The target is a Bacillales protein annotated as serine hydroxymethyltransferase, and the sequence here may be a single domain of it. The site is a helical surface mixing hydrophobic and charged side chains, and the binder is a 117-residue nanobody.

Target sequence: MFSFIKDPRLGISLPQLDLEWTQYNKETQQEILLKWEKIRGSIPDRIKELEEEINDKQAQLNDEADFERSCELNSEIAGHASVINDLWLWYRMNQHVSSSKIHS

Starting nanobody: QVQLVESGGGLVQSGDSLRLSCTASGRTVSGDLMGWYRQAPGKRRELVADIYGILNPNYADSVKGRFTISRDNTKDTVYLQMNSLKPEDTAVYYCNAVSLDDKRDYWGKGTQVTVSS

Predicted starting complex, target first:
């Protein structure tokens, strides 16, 4: 059995497989891959949203005189950049959704 | 629309270096994820390296420390510097661009790299 569960940090659904990939029959493997293809196709939109948020925070940072608020903005930008990095990894990783790297 | 043209492939000896270039035309690609993939005969196409503006470059484990990806956005060109080449690096190398605006992958036609022992 399998499911797709939304990751709130990434903002996309990720596959959760109950079996090793080779234990699924070809029909089920194709169903999993088709569902993943649809989600993968939404990753560019999610990245664009995060880029817009980074641009907004960068604009705030450029005008910010308070040191502690500047540090908060930098941390938020770094967090968004980390999410973008992980979204690209998911976008490119997936010949097989059974990869243990997806879950570590 | 974007067109990607690879160059710099060829036949070299084990231990040699090559530098691949991929030039984009039709639009700027400075906002794209740019990458290199390779495909050896009978094998799946695999990611070699990619690069996206605010992120550190990403590399396949098999090429870390030997290959370096870079880009020159003023020329809409991405490079792959390949050092210490091995026969296992023999493949067709493809340039890839992922456009966030078009939400499409774009591919070059590839350039052959052959490393003899």
């Amino acid at each position: 059995m399998f499911s797709f569960i939304k990751d709130p940090r990434l903002g996309i659904s990720l596959p959760q497989l109950d079996l090793e990939w080779t234990q699924y029959n070809k029909e089920t493997q194709q169903e999993i891959l088709l569902k993943w293809e649809k989600i993968r196709g939404s990753i560019p939109d999610r990245i664009k949203e995060l880029e817009e948020e980074i641009n907004d925070k960068q604009a705030q940072l450029n005008d910010e005189a308070d040191f502690e608020r500047s540090c908060e903005l930098n941390s938020e930008i770094a967090g968004h950049a980390s999410v973008i990095n992980d979204l690209w990894l998911w976008y490119r990783m997936n010949q097989h959704v059974s990869s243990s790297k997806i879950h570590s | 629309q974007v067109q990607l043209v690879e160059s710099g492939g060829g036949l070299v000896q084990s231990g040699d270096s090559l530098r691949l270039s991929c030039t984009a035309s039709g639009r700027t690609v400075s906002g794209d994820l740019m990458g290199w993939y390779r495909q050896a005969p009978g094998k799946r196409r695999e990611l070699v390296a990619d690069i996206y503006g605010i992120l550190n470059p990403n590399y396949a484990d098999s090429v870390k420390g030997r290959f370096t990806i870079s880009r020159d956005n003023t020329k809409d060109t991405v490079y792959l510097q390949m050092n210490s080449l091995k026969p296992e690096d023999t493949a067709v190398y493809y340039c890839n661009a992922v456009s966030l605006d078009d939400k499409r992958d774009y591919w070059g036609k590839g350039t052959q790299v052959t490393v003899s022992s």

Residues are numbered sequentially along each chain, not by an antibody scheme, and all mutations are in the binder. Every structure and binding effect here is a computed prediction and may be mistaken. Each variant is built on and compared with the working design, the best so far, which changes only when a variant beats it.

If the binder carried L33P and D105R, would its predicted binding get stronger? No, it would weaken. L33 in CDR1 rests against target W88, and D105 in CDR3 hydrogen-bonds to target Y91. The variant has no reliable placement, so either proline's backbone constraint or the charge reversal could be responsible.

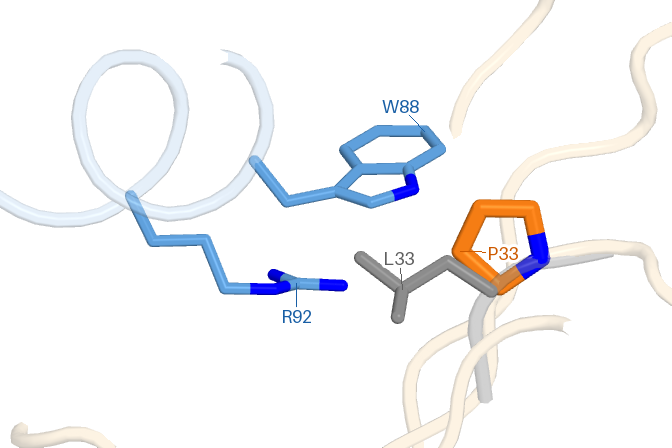
L33P on the earlier pose near target W88 and R92, with the old side chain gray, the new one orange and target residues blue. Throughout, dashed lines are the polar contacts of just the one model drawn; only those that persist from model to model count as bonds in the text.

How does predicted binding shift, if at all, with L100F? It shifts downward. L100 in CDR3 nestles against target P44, I47 and W88, and with phenylalanine no convincing complex emerges. Since this mutation stands alone, it suggests that the patch suits leucine's shape better than a rigid ring.

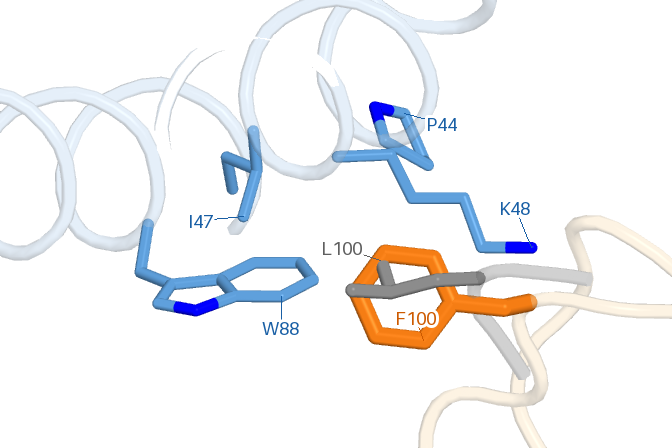
L100F with target P44, I47, K48 and W88.

Do L33R and N96T do anything to modelled binding? Yes, they weaken it, leaving the binding position uncertain. N96 in CDR3 has no lasting target contact to lose. Arginine replaces a hydrophobic partner of target W88 and may be repelled by target R92, though its effect is not isolated.

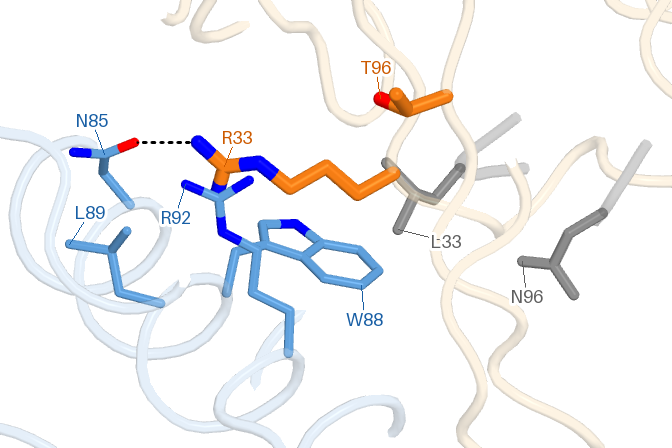
L33R and N96T with target N85, W88, L89 and R92.

Would N96W, L100V and K103N together strengthen predicted binding? No, it would weaken instead, with no dependable pose. All three lie in CDR3. Tryptophan adds bulk, valine shortens the reach toward target P44, I47 and W88, and asparagine cannot keep K103's salt bridge to target D45.

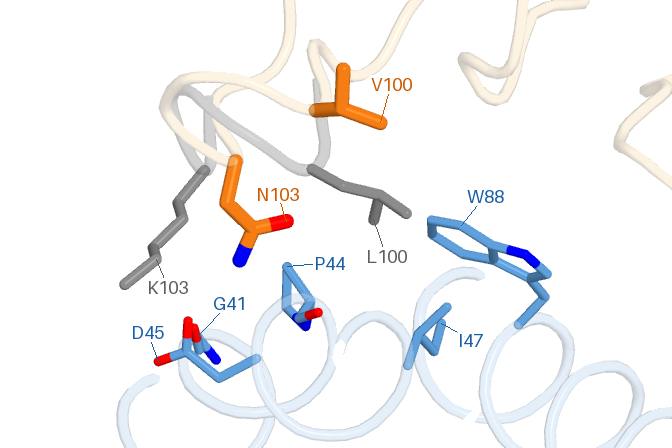
L100V and K103N on the earlier pose, with target G41, P44, D45, I47 and W88.

Which way does computed binding move with D50Y, Y52Q and D101S? It moves downward, and the complex becomes uncertain. In CDR2, D50 pairs with target R92, while Y52 hydrogen-bonds to target E51 and lies against I84 and W88. D101 in CDR3 pairs with target K48. Removing two charges and that ring at once plausibly costs too much.

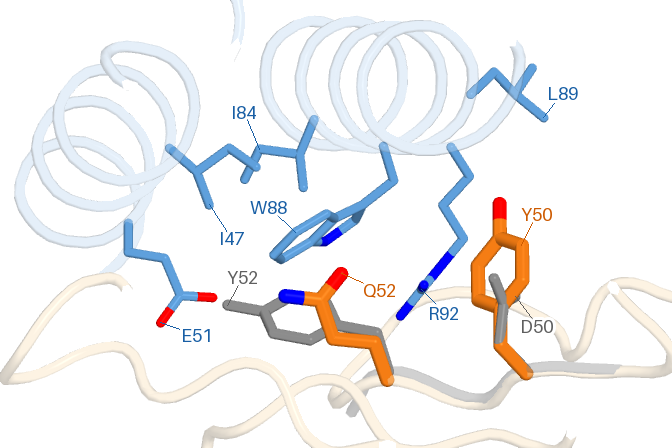
Y52Q and D50Y on the earlier pose, with target I47, E51, I84, W88, L89 and R92.

Does K103G affect predicted binding at all? Yes, it strengthens it, and this becomes the working design. Lysine's salt bridge to target D45 disappears, as does D101's to target K48, and glycine only grazes target P44 and Y91. The contacts do not explain the gain, though glycine may let the loop relax.

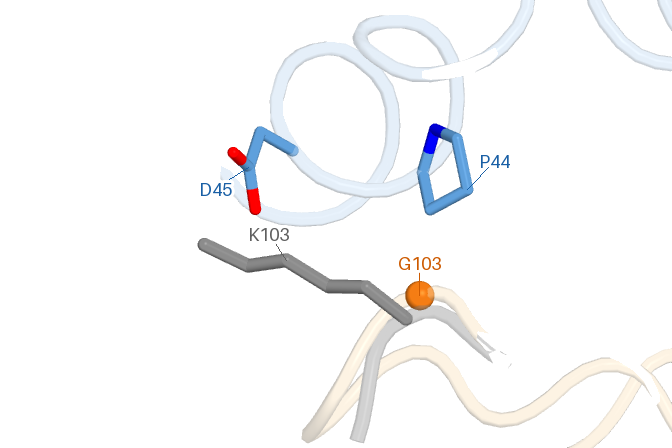
K103G with target P44 and D45.

If the binder carried N56D and N58Y in CDR2, would modelled binding get stronger? Yes, it would, and both are carried forward. Position 56 makes no persistent target contact before or after. N58 touches target R92, whereas tyrosine reaches L89 as well, so its broader surface is the likelier, though unproven, cause.

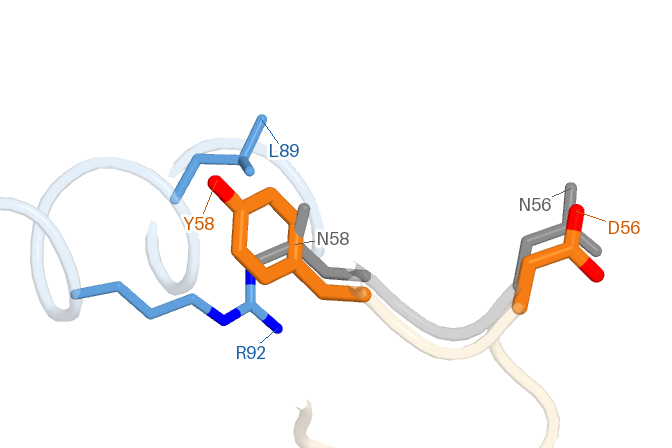
N58Y and N56D with target L89 and R92.

How does predicted binding shift with the reversions Y58N and G103K? It shifts downward, and the binder moves somewhat. Lysine regains the salt bridge to target D45, while position 58 trades its contacts with target L89 and R92 for a hydrogen bond to N85. The polar gains apparently do not repay what tyrosine and glycine offer.

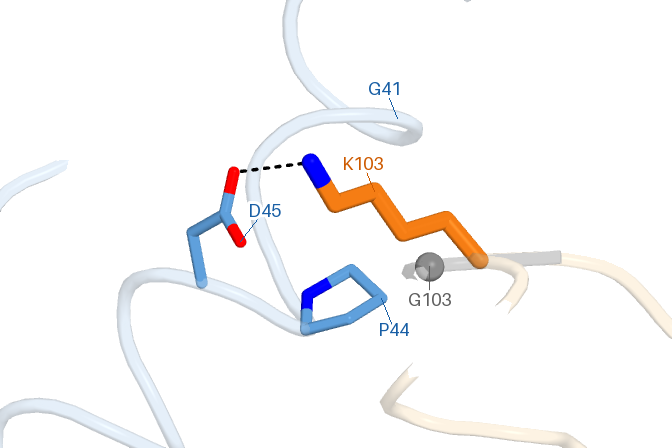
G103K with target G41, P44 and D45.

Do Y52L and L100Y do anything to computed binding? Yes, they weaken it greatly, and no credible pose remains. Leucine cannot make Y52's hydrogen bond to target E51 and offers less surface to I84 and W88. Tyrosine again puts a ring at position 100, where phenylalanine fares poorly.

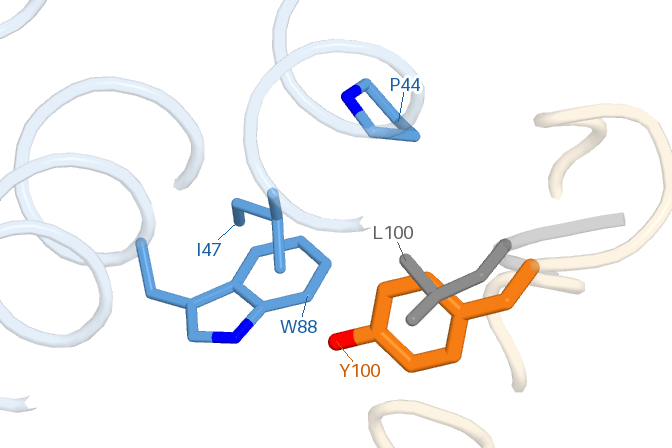
L100Y on the earlier pose, with target P44, I47 and W88.

Would the binder be predicted to hold more tightly with L33I and L100F? No, it would weaken sharply, without a trustworthy placement. Both leucines touch target W88, and both replacements stay hydrophobic, so shape probably matters. L100F is already unfavorable alone, which leaves isoleucine's share unknown.

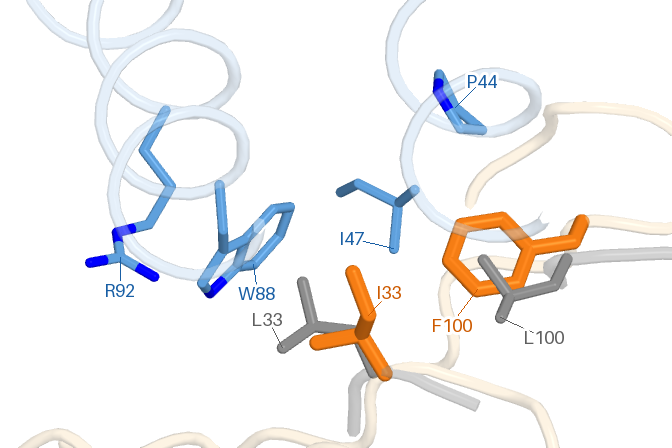
L100F and L33I with target P44, I47, W88 and R92.

What happens to modelled binding with V98F, S99D and G103K in CDR3? It shifts upward, and all three enter the working design. V98 touches target W88 and Y91, and phenylalanine extends this to P44. Position 99 loses a faint contact with target P44, while lysine bridges to target D45 and hydrogen-bonds to the G41 backbone. Binder Y52 and L100 also gain contacts with target I47 and K48, respectively. Fuller packing may explain the gain, and lysine's value seems to depend on its neighbors.

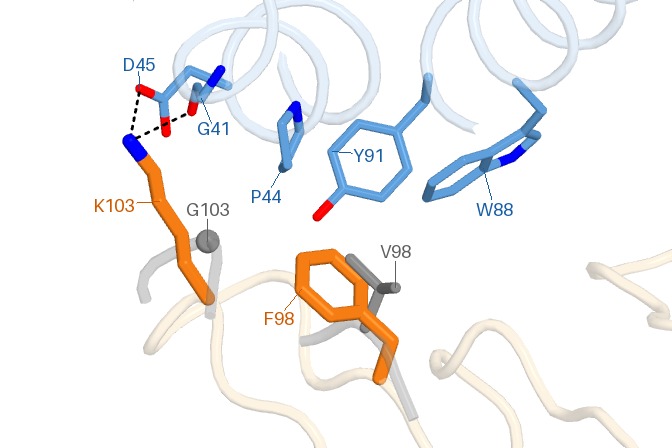
V98F and G103K with target G41, P44, D45, W88 and Y91.

Do L33S and D101E change predicted binding? Yes, they weaken it greatly, leaving the pose unresolved. Serine removes most of the surface that L33 offers target W88. Glutamate keeps the charge with which D101, in the working design, again pairs with target K48, but its extra length could spoil the geometry.

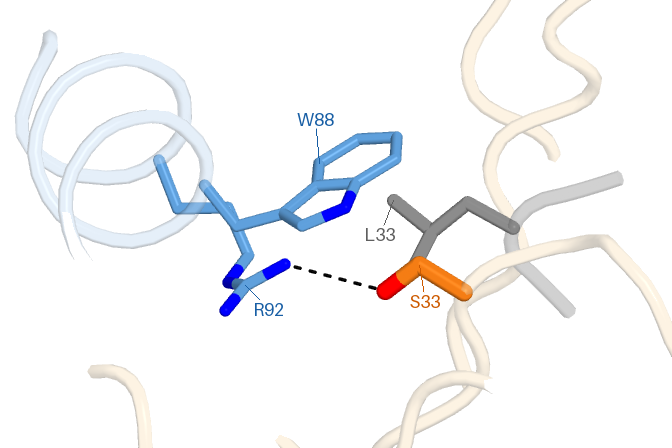
L33S with target W88 and R92.

If the binder carried L55F, L100I and K103Y, would computed binding get stronger? No, it would fall steeply, with no reliable complex. L55 in CDR2 fits against target A81, I84 and N85, where a ring may be too large. Isoleucine moves the branch point at position 100, and tyrosine forfeits the salt bridge to target D45.

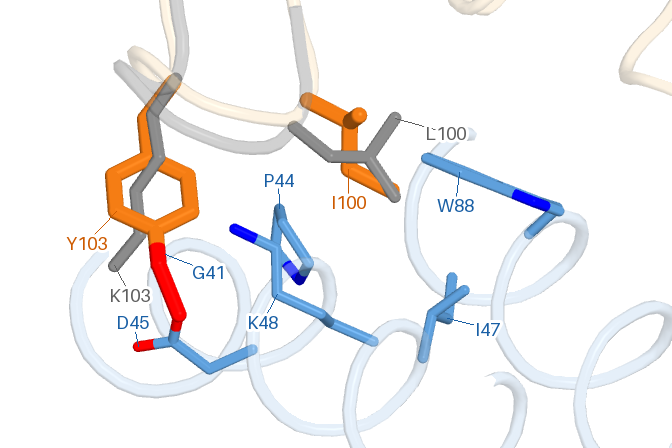
L100I and K103Y with target G41, P44, D45, I47, K48 and W88.

How does predicted binding shift with T28S, D50H and I54N? It shifts upward, giving a new working design. Positions 28 in CDR1 and 54 in CDR2 make no stable target contact before or after. Position 50 gives up its salt bridge to target R92, and histidine lies against target W88. R92 leaves binder Y58 but gains hydrogen bonds from framework Y37 and CDR3's N96, plus a salt bridge from D105. This exchange of partners may well drive the gain.

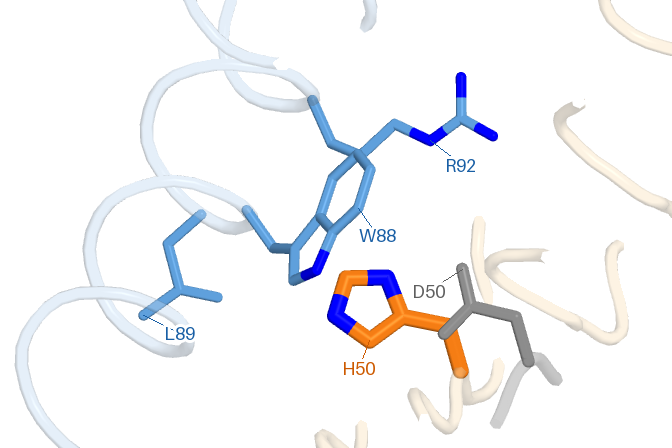
D50H with target W88, L89 and R92.

Do L55V, K103R and D105S do anything to modelled binding? Yes, they weaken it, and the binder docks differently. Valine meets target N74 and S75 instead of A81, I84 and N85. Arginine leaves target G41, P44 and D45 for target E51, N55 and Q58, and serine hydrogen-bonds to target N85 in place of the salt bridge to R92. The new contacts apparently cannot replace the old arrangement.

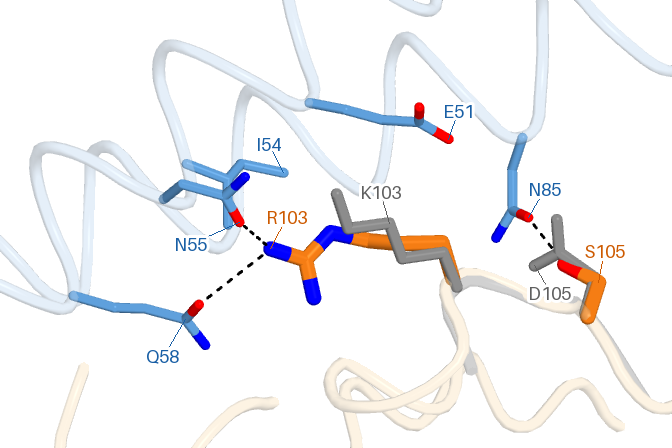
K103R and D105S, with the old binder laid onto the new pose, beside target E51, I54, N55, Q58 and N85.

Would M34I and D105N make predicted binding stronger? No, it would drop sharply, and no convincing pose is found. Asparagine resembles D105 in size but lacks the charge that pairs with target R92, making it a natural suspect. M34 in CDR1 has no regular target contact, but changing it could disturb the nanobody's own packing.

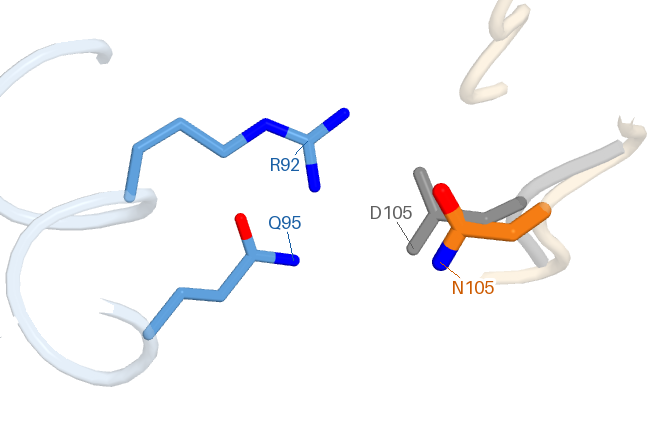
D105N on the earlier pose, with target R92 and Q95.

Which way does computed binding go with L33F and Y58R? It goes far downward. Position 33 keeps target W88 and swaps R92 for I84, while position 58 leaves target L89 to touch N85 and pair with D86. Meanwhile binder Y52 and L100 lose target W88, and L55 loses target N85. The new salt bridge seems a poor trade for that packing.

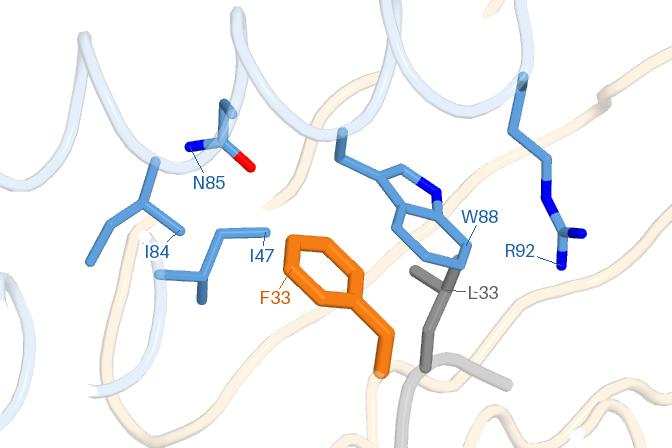
L33F with target I47, I84, N85, W88 and R92.

Do L33N, D56K and F98V alter predicted binding? Yes, they weaken it. Asparagine still touches target W88 and hydrogen-bonds to R92, and position 56 only brushes target N85 with either charge. Valine keeps target W88 and Y91 but loses P44. Binder L47 and H50 gain contacts with target R92, yet D105's salt bridge to it and K103's hydrogen bond to target G41 vanish, suggesting a looser CDR3.

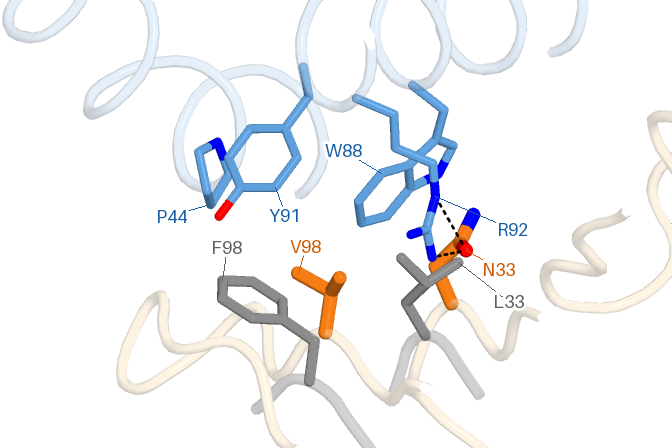
F98V and L33N with target P44, W88, Y91 and R92.

The best design overall carries T28S, D50H, I54N, N56D, N58Y, V98F and S99D, with K103 restored. It is predicted to bind far better than the start, and its modelled interface is moderately confident.

Final sequence: QVQLVESGGGLVQSGDSLRLSCTASGRSVSGDLMGWYRQAPGKRRELVAHIYGNLDPYYADSVKGRFTISRDNTKDTVYLQMNSLKPEDTAVYYCNAFDLDDKRDYWGKGTQVTVSS

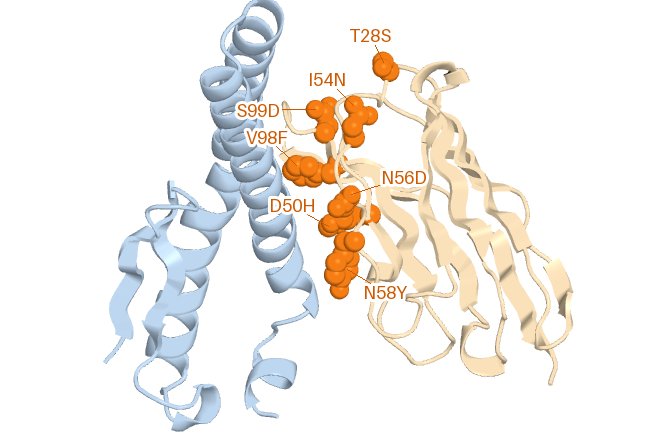
The whole final complex, with the target pale blue, the binder pale orange and side chains that differ from the start as orange spheres.

The predictions favor a binder that surrounds target W88 with well-fitted side chains: leucines at 33 and 100, histidine at 50, tyrosine at 52 and phenylalanine at 98. Binder L55 extends the packing to target A81, I84 and N85, and Y58 extends it to target L89.

Around this core, the predictions favor matched polar partners. Binder Y52 hydrogen-bonds to target E51, D101 pairs with target K48, and D105, Y37 and N96 hold target R92. K103 pairs with target D45, although glycine does better there in the starting background.

They disfavor a ring at position 100, the clearest single warning. Every variant that replaces L33, Y52, L55 or D105 also fares worse, though always alongside other mutations. Above all, they discourage giving up close packing around target W88 for one more salt bridge.